Improving a nanobody against a MarR-type domain, one trial at a time

Target, an HTH marR-type domain-containing protein from Geobacteraceae (possibly one domain of it): MEILHSGNMNDTIKKNIDAKTERQARELMLRMARIIESIIIPGKHPLPDLAVTPREINVMLLLGDKGETTMTELAAAIDAPLSTVTRIADKLERKGLILRSRSDRDRRIVVVAASEKGQMLHNSMREHQLAVSHKMLELLGHDEREVFLGLMAKMANGLGEVNR

Starting binder, a nanobody of 120 residues: QVQLQESGGGLVQPGGSLRLSCTASESLFSIFSVGWYRQISGKERELVARIYLWFGVPDYSDSVKGRFTITRDNTKNTVYLQMNSLKRGDTAVYYCNAILAVNLIGTQIWGQGTQVTVSS

Modelled complex:
């Protein structure tokens, strides 16, 4: 009877699909981890060894992207107390990477910007990220690049909506 | 700055076992991955095993797959390398490596190394 065979066959097919999907998900996780490691660790364009912490790196990226910002805005952007941000700024200023001053509009407000040296560091970090992206595209044929970018966009849009 | 403290090295006979420990000075939550590398005398440092903490997946070199197991204990901020069925070719200085990352920009931190000697 087709109903009985369909029931057993459907259960087997569902189990096989679930197992295959699980293997693919684990493979995706490992491949993503390896790609992210390659993005994270500079190859040809290493960051200078400035003994910077992850939070210090994040601050430098924010300042290079946004330009001048207040200490309060910076604290909100990195989700940290103002006292923590002040300590980070002290270290970065000692390294010559940022400049602090008081706002012309309100001298109670401390503003922060990347120094010339800090801007060079920010540019170096962004050049590294772009070089990795360029290398990834070079590994793909021209036909494959559009498919890859399309699939990435589909996943990015879909995951952004789910995580809301 | 994150610091790594390695332990567990020593002298062992072929076929024996050792467990290496790498303890971080901060929570493993802030660390992208922890790996074990080894340097056989006269050769370049080579990857043995890595655990990608962000993803919860291990990765092994072909030469140790099935014999070595990398695990973590978040409560002790420690990553372990269980080394079984040790061979003379496993003799090396073993180094712990941690990768910390923010916004896809990272740094590497290395331990001081611990000697593993497989000899009868």
């Amino acid at each position: 009877m087709e109903i009985l065979h369909s029931g057993n066959m459907n259960d087997t097919i569902k189990k096989n699909i679930d197992a295959k999907t699980e293997r693919q998900a684990r493979e995706l996780m490992l491949r993503m981890a390896r790609i992210i490691e390659s993005i994270i660790i500079p190859g040809k364009h290493p960051l200078p060894d400035l003994a910077v912490t992850p939070r210090e790196i994040n601050v430098m990226l924010l300042l290079g992207d946004k330009g001048e910002t207040t200490m309060t805005e910076l604290a909100a952007a990195i989700d940290a107390p103002l006292s923590t941000v002040t300590r980070i700024a002290d270290k970065l200023e000692r390294k010559g990477l940022i400049l602090r001053s008081r706002s012309d509009r309100d001298r109670r407000i401390v503003v922060v910007a990347a120094s010339e040296k800090g801007q060079m560091l920010h540019n170096s970090m962004r050049e590294h990220q772009l070089a990795v992206s360029h290398k990834m595209l070079e590994l793909l044929g021209h036909d494959e690049r559009e498919v890859f970018l399309g699939l990435m966009a589909k996943m990015a849009n879909g995951l952004g909506e789910v995580n809301r | 700055q994150v610091q790594l403290q390695e332990s567990g090295g020593g002298l062992v006979q072929p076929g024996g076992s050792l467990r290496l420990s790498c303890t971080a000075s901060e929570s493993l939550f802030s660390i992208f991955s922890v790996g074990w590398y080894r340097q056989i005398s006269g050769k370049e440092r080579e990857l043995v095993a890595r655990i990608y903490l962000w993803f919860g997946v291990p990765d092994y070199s072909d030469s140790v797959k099935g014999r070595f197991t990398i695990t973590r204990d978040n409560t002790k901020n420690t990553v372990y390398l269980q080394m079984n069925s040790l061979k003379r070719g496993d003799t090396a200085v073993y180094y712990c490596n941690a990768i910390l990352a923010v916004n896809l920009i990272g740094t590497q931190i290395w331990g001081q190394g611990t000697q593993v000697t497989v000899s009868s």

Proteins of the MarR family are typically transcription regulators that bind DNA. Everything reported here, structures and outcomes alike, was computed, and nothing was measured in the laboratory. Residues were numbered sequentially along each chain.

The site on the target was largely helical and largely greasy. One helix offered M29, L30, M32, A33, I36 and I39, with the acid E37 among them, and ran into a loop holding I40 and I41. Beside it lay L47, P48 and L50, a short loop of A51, V52 and T53, and then P54, I57, N58 and L61. A further helical stretch supplied M125, H128, Q129, V132 and S133, and the basic residues K91 and K95 stood at the edge.

The starting nanobody was modelled with all three of its variable loops on this surface. In CDR1, F32 lay against target I36, E37 and I40. In CDR2, R50 formed a salt bridge with target E37, Y52 hydrogen-bonded to the same acid, and F55 and V57 covered the methionine-rich end of the helix. In CDR3, the residues from I99 to Q108 ran across the middle of the site. Each trial below changed one or two binder residues in the best design so far, called the reference. A variant replaced the reference only if it ranked higher.

Trial 1 made two substitutions in CDR3, V to F at position 102 and I to L at position 105. The pair was predicted to weaken binding, so the starting design remained the reference. There, V102 had touched target P54 and N58, while I105 had sat among target L47, I57, L61, M125 and Q129. The variant was not placed reliably on the target, so its new contacts cannot be read. The larger aromatic ring at 102 may have been too bulky, but this trial could not separate the two changes.

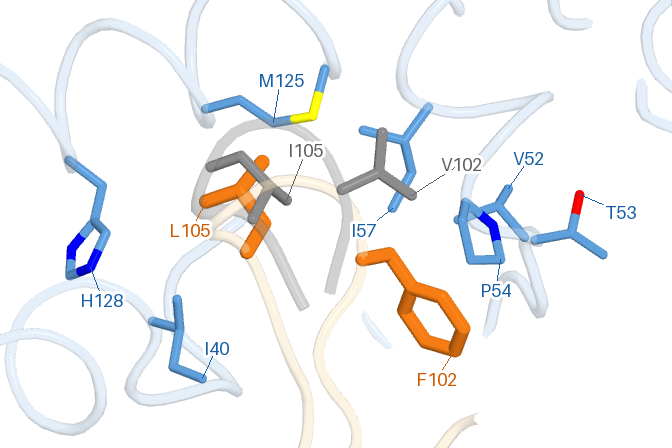
Close-up of V to F at position 102 and I to L at position 105, with the old side chains gray, the new ones orange and target residues I40, V52, T53, P54, I57, M125 and H128 blue. Here and below, any dashes link polar atoms that lie close in one sampled model; the text counts only contacts that most of the models share.

Trial 2 made a single substitution in CDR2, P to T at position 58. The variant ranked lower than the reference and was set aside. P58 had only grazed target L30, so little direct contact was at stake, and the model gave no dependable placement afterwards. Proline stiffens a backbone and threonine does not, which may be why so peripheral a change mattered.

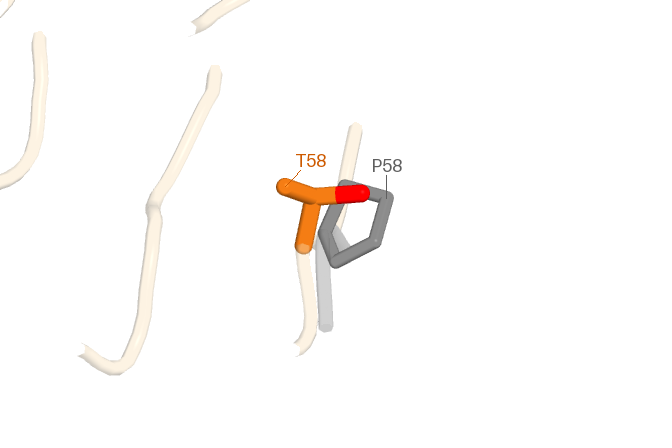
Close-up of P to T at position 58, where no target residue is close enough to be drawn.

Trial 3 combined V to A at position 57, in CDR2, with N to S at position 103, in CDR3. It was predicted to bind more weakly, and the reference stood. V57 had rested on target M29 and L30. N103 had hydrogen-bonded to target N58, lain against L61, and used its own backbone to hydrogen-bond to Q129. No trustworthy pose came back for the variant. Both new side chains were smaller, so lost contact area is a reasonable inference, though the blame cannot be divided.

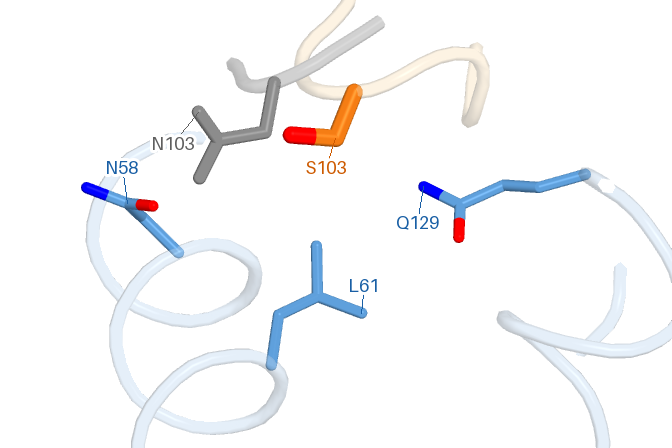
Close-up of N to S at position 103, with target residues N58, L61 and Q129.

Trial 4 brought back P to T at position 58 and added G to A at position 106, in CDR3. This pair was predicted to strengthen binding, and it became the new reference, with both substitutions carried forward. T58 had no steady contact with the target. G106 had offered only a backbone-to-backbone hydrogen bond with target I40; A106 lay against I39 and I40 and made its backbone bond with I41 instead. The whole pose shifted: binder Q1 reached target A51 and F32 reached A33, while F32 gave up E37 and I40, and Y52 gave up L30. Since the change at 58 had ranked lower by itself, the gain most likely came from alanine, whose small nonpolar methyl suited the isoleucines.

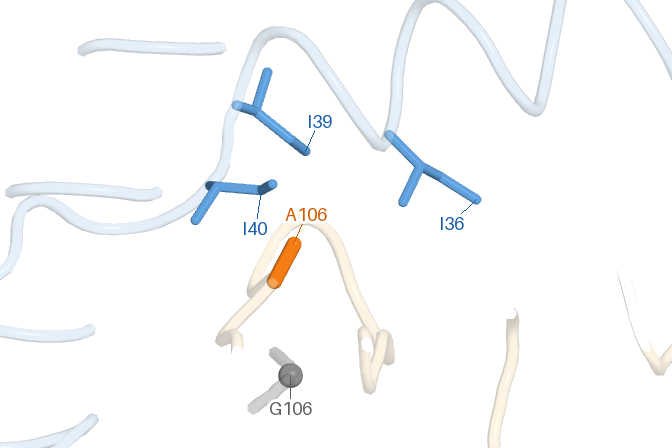
Close-up of G to A at position 106, with target residues I36, I39 and I40.

Trial 5 changed two neighbors in CDR3, L to F at position 104 and I to L at position 105. The variant was predicted to bind far more weakly, and the reference was kept. L104 had lain against target I39; F104 turned up against V132 and M136 instead. At 105, isoleucine had touched target I41, I57, M125 and Q129, whereas leucine touched M125, H128 and Q129. The bulk of phenylalanine may have been a poor fit at 104, but the pair alone did not prove it.

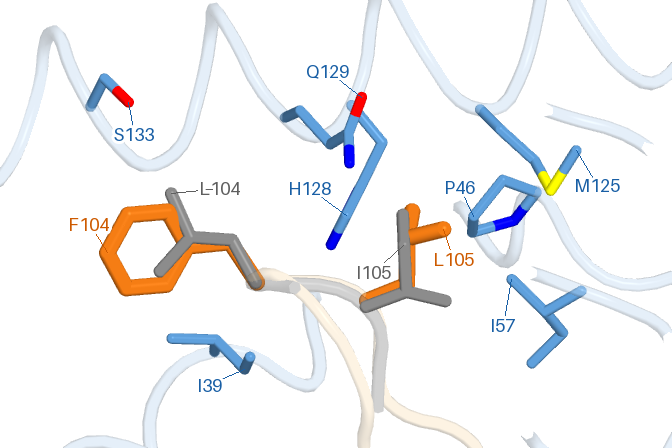
Close-up of L to F at position 104 and I to L at position 105, with target residues I39, P46, I57, M125, H128, Q129 and S133.

Trial 6 tested I to L at position 105 alone. It ranked level with the reference, which was therefore retained. L105 kept the contacts with target I41, M125 and Q129 and exchanged I57 for H128. The two side chains are similar in size and equally nonpolar, which probably explains the tie. The result also pointed to L to F at 104 as the main source of the large loss in trial 5.

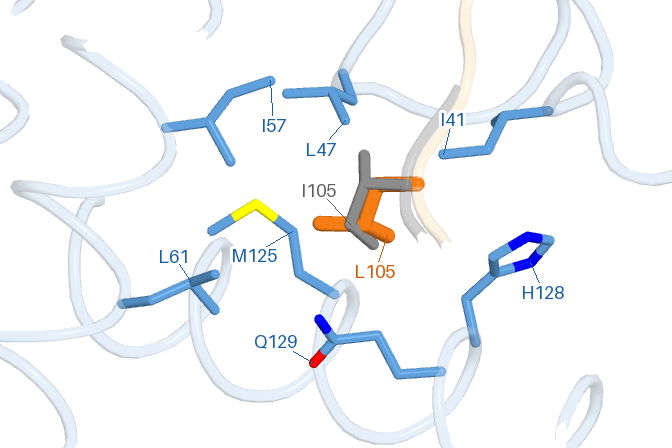
Close-up of I to L at position 105, with target residues I41, L47, I57, L61, M125, H128 and Q129.

Trial 7 made one substitution in CDR1, F to M at position 32. By itself it was predicted to weaken binding greatly, and the reference did not change. F32 had covered target A33 and I36; for M32 no reliable position was found. Methionine is also greasy, so the likelier loss was the broad, rigid aromatic ring.

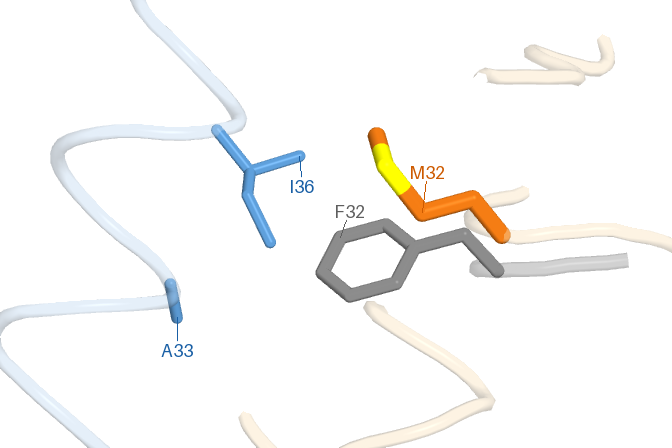
Close-up of F to M at position 32, with target residues A33 and I36.

Trial 8 put a larger side chain at the position altered in trial 4, A to T at position 106. The prediction showed no real difference, so alanine stayed in the reference. T106 still lay against target I39 and I40 and kept its backbone bond with I41, while its side chain added contact with I36 and a hydrogen bond to that residue's backbone. Binder T107 also gained target I41, but I99 lost I40 and A101 lost I36. The gains and losses may simply have balanced.

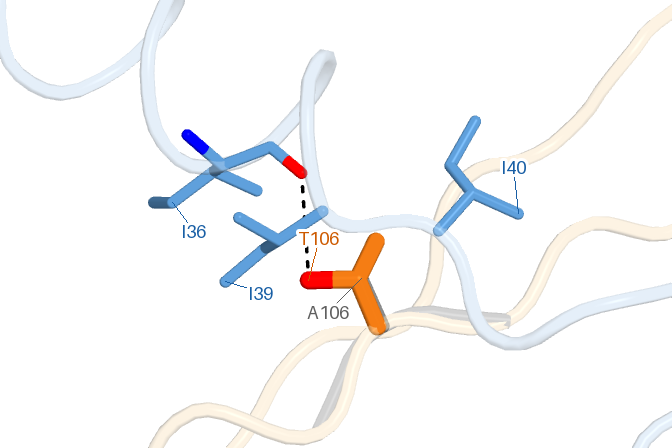
Close-up of A to T at position 106, with target residues I36, I39 and I40.

Trial 9 paired V to L at position 102 with L to N at position 104. It ranked far lower, and the reference held. V102 had been in contact with target P54 and I57, and L104 with I39. The variant's own placement was too uncertain to interpret. Asparagine's polar amide was a poor match for an isoleucine, a plausible cause, although the change at 102 may have contributed.

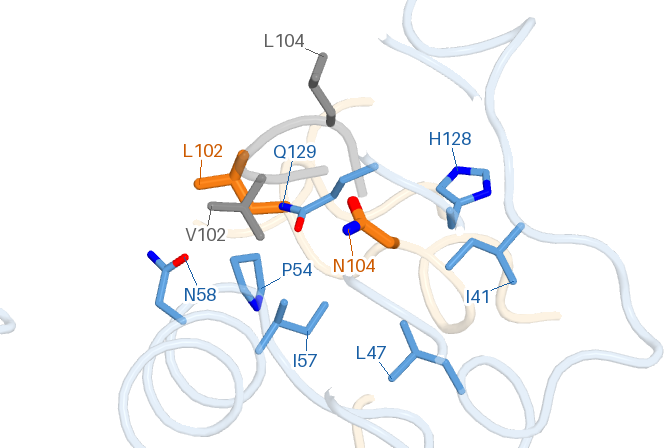
Close-up of V to L at position 102 and L to N at position 104, the variant laid onto the earlier design's pose, with target residues I41, L47, P54, I57, N58, H128 and Q129.

Trial 10 combined I to P at position 99 with I to F at position 109, toward either end of CDR3. Binding was predicted to be far weaker, and neither change was kept. I99 had lain against target I40, while I109 had no steady contact. The model could not settle on a pose for the variant. Proline restricts the backbone and may have disturbed the loop, but the two effects were not separated.

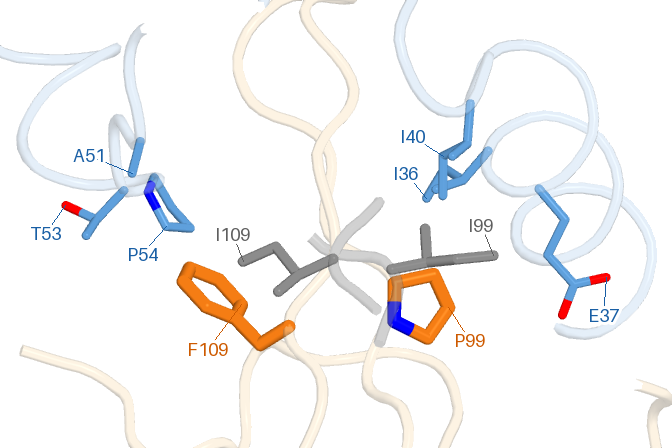
Close-up of I to P at position 99 and I to F at position 109, with target residues I36, E37, I40, A51, T53 and P54.

Trial 11 placed two tyrosines side by side, N to Y at position 103 and L to Y at position 104. The result was a predicted large loss of binding, and the reference survived. N103 had used its backbone to hydrogen-bond to target Q129, and L104 had touched I39. Neither tyrosine could be located with confidence. Two bulky rings together may have been more than this stretch could hold.

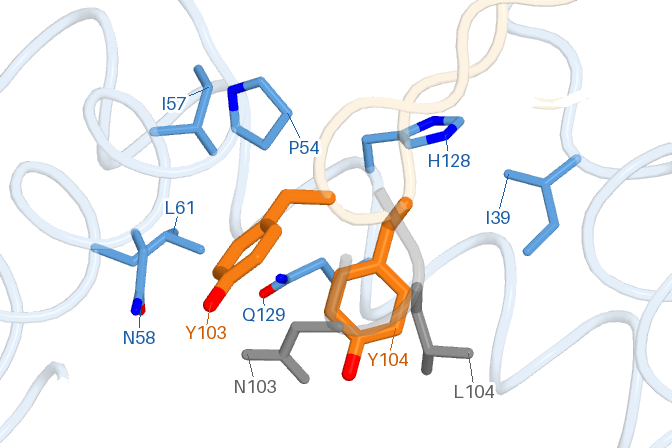
Close-up of N to Y at position 103 and L to Y at position 104, with target residues I39, P54, I57, N58, L61, H128 and Q129.

Trial 12 joined L to E at position 104 with I to S at position 109. This variant, too, ranked far below the reference and was dropped. L104 had rested on target I39, and I109 had touched nothing steadily. No clear pose emerged. A negative charge beside a nonpolar isoleucine is the simplest explanation, with some doubt left by the second change.

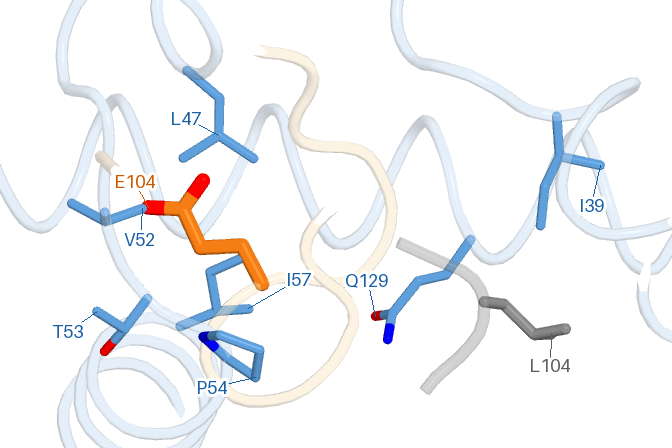
Close-up of L to E at position 104, the variant laid onto the earlier design's pose, with target residues I39, L47, V52, T53, P54, I57 and Q129.

Trial 13 made F to S at position 55, in CDR2, and I to E at position 105, in CDR3. It was predicted to bind much more weakly, leaving the reference in place. F55 had covered target M29, and I105 had touched I41, I57, M125 and Q129. The prediction for the variant was too unsure to show what replaced them. Both substitutions traded a nonpolar side chain for a polar or charged one, which probably cost greasy contact, in shares that remain unknown.

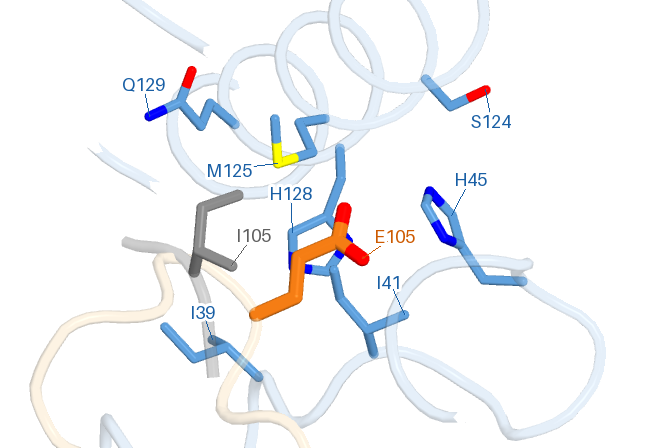
Close-up of I to E at position 105, the variant laid onto the earlier design's pose, with target residues I39, I41, H45, S124, M125, H128 and Q129.

Trial 14 replaced two aromatic residues, F to D at position 32 and F to I at position 55. Predicted binding fell sharply, and the reference was unchanged. F32 had lain against target A33 and I36, and F55 against M29. The variant had no dependable pose. The loss of two aromatic rings may account for the drop, though it does not show how much each mattered.

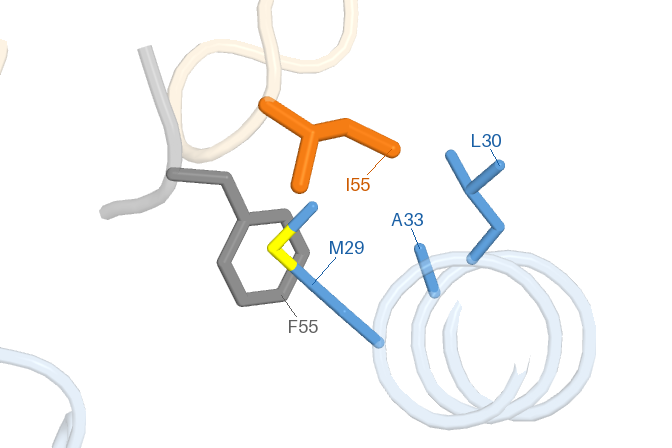
Close-up of F to I at position 55, with target residues M29, L30 and A33.

Trial 15 introduced two glycines into CDR3, N to G at position 103 and A to G at position 106. The variant ranked far lower and was not adopted. N103 had held target Q129 through a backbone hydrogen bond; A106 had touched I39 and I40 and bonded backbone to backbone with I41. The altered loop was not placed convincingly. Glycine makes a backbone more flexible, so two of them may have loosened the loop.

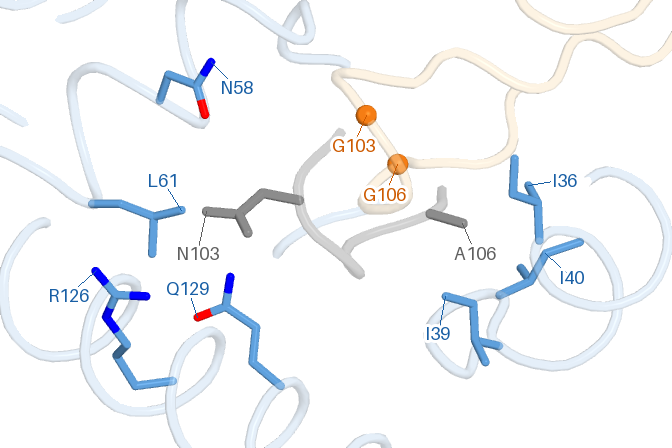
Close-up of N to G at position 103 and A to G at position 106, the variant laid onto the earlier design's pose, with target residues I36, I39, I40, N58, L61, R126 and Q129.

Trial 16 made a single substitution in CDR3, T to W at position 107. It was predicted to bind more tightly, and W107 entered the new reference. T107 had touched only target L47. W107 covered L47, P48, V52, T53, P54 and I57, and its side chain hydrogen-bonded to the backbone of V52. In exchange, the salt bridge between binder R50 and target E37 was lost, as was the contact between binder I105 and target I57. The large aromatic surface of tryptophan probably outweighed those losses.

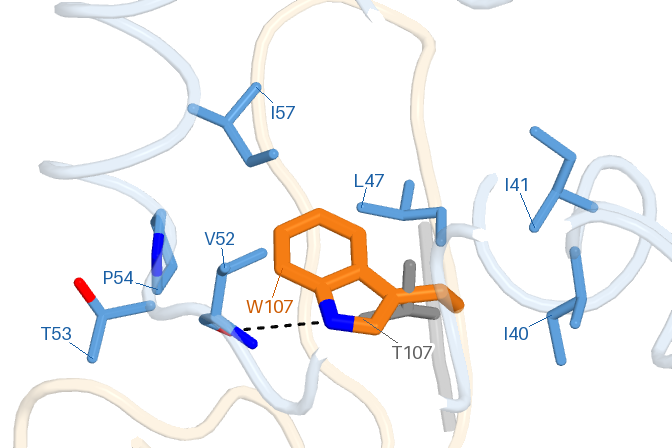
Close-up of T to W at position 107, with target residues I40, I41, L47, V52, T53, P54 and I57.

Trial 17 combined E to D at position 26, in CDR1, with L to D at position 104. It was predicted to weaken binding by a wide margin, and the reference stayed. E26 had touched target T53 and formed a salt bridge with K91. L104 by then made only light contact with I39, H128, Q129, V132, S133 and M136. The variant's pose was unreliable. Replacing a nonpolar side chain with a charged one at 104 probably hurt, but the shorter acid at 26 could also have played a part.

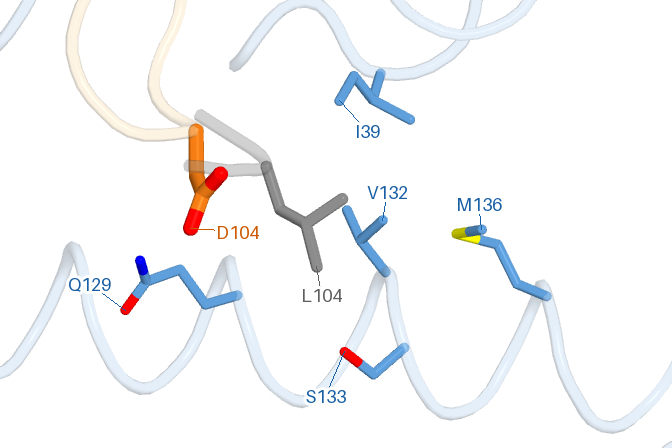
Close-up of L to D at position 104, the variant laid onto the earlier design's pose, with target residues I39, Q129, V132, S133 and M136.

Trial 18 made two substitutions in CDR2, V to M at position 57 and D to G at position 59. The pair ranked higher, and both became part of the reference. V57 had merely brushed target L30, whereas M57 lay firmly against it. Position 59 had no steady contact before or after. Elsewhere, binder F55 gained target M32 and A101 lost I36. Methionine's longer nonpolar chain probably helped, but the contribution of glycine was not isolated.

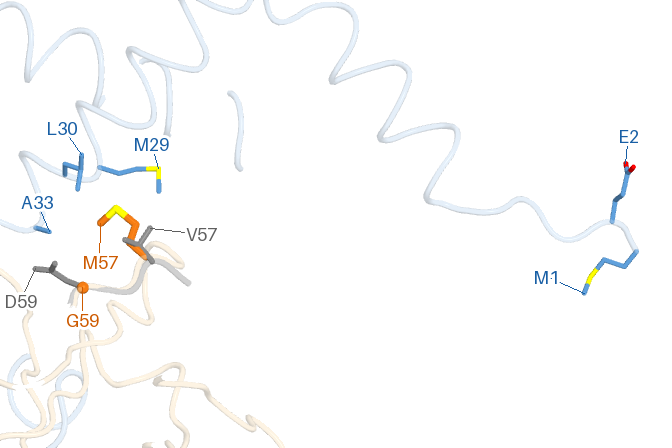
Close-up of V to M at position 57 and D to G at position 59, with target residues M1, E2, M29, L30 and A33.

The last reference was the best design overall, and it was predicted to bind far more tightly than the starting nanobody. It carried V to M at 57, P to T at 58, D to G at 59, G to A at 106 and T to W at 107.

Final binder: QVQLQESGGGLVQPGGSLRLSCTASESLFSIFSVGWYRQISGKERELVARIYLWFGMTGYSDSVKGRFTITRDNTKNTVYLQMNSLKRGDTAVYYCNAILAVNLIAWQIWGQGTQVTVSS

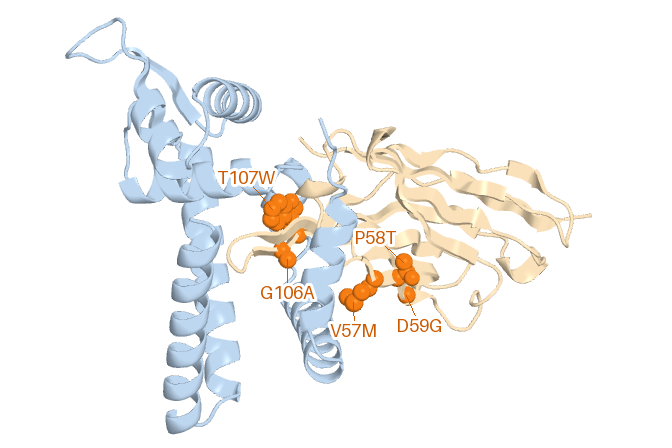
The whole final complex, with the target in pale blue, the binder in pale orange and the side chains that differ from the start as orange spheres.

The predictions favored a binder that met this target with nonpolar side chains of well-chosen size. Position 107 gained most visibly from a large aromatic residue, which covered the target from L47 to I57. Position 106 favored a small side chain beside I39 and I40: alanine and threonine ranked alike, while glycine was part of a weaker pair. Position 104 favored leucine, since phenylalanine, tyrosine, asparagine, glutamate and aspartate all appeared in much weaker variants, although each came with a second change. Position 105 accepted isoleucine or leucine, and glutamate there appeared only in a failed pair.

In CDR1, the predictions favored phenylalanine at 32, where methionine alone was costly. In CDR2, they favored keeping phenylalanine at 55 and a long nonpolar side chain at 57, facing the target's M29, L30 and M32, though both positions were tested only in pairs. The final model also showed polar anchors at the edges: binder E26 with target K91, and binder R50 and Y52 with target E37. R50 and Y52 were never varied, so their value remains an inference. What the predictions advised against was charge or excess bulk at 104, loss of the ring at 32, and, more tentatively, proline at 99 or paired glycines in CDR3.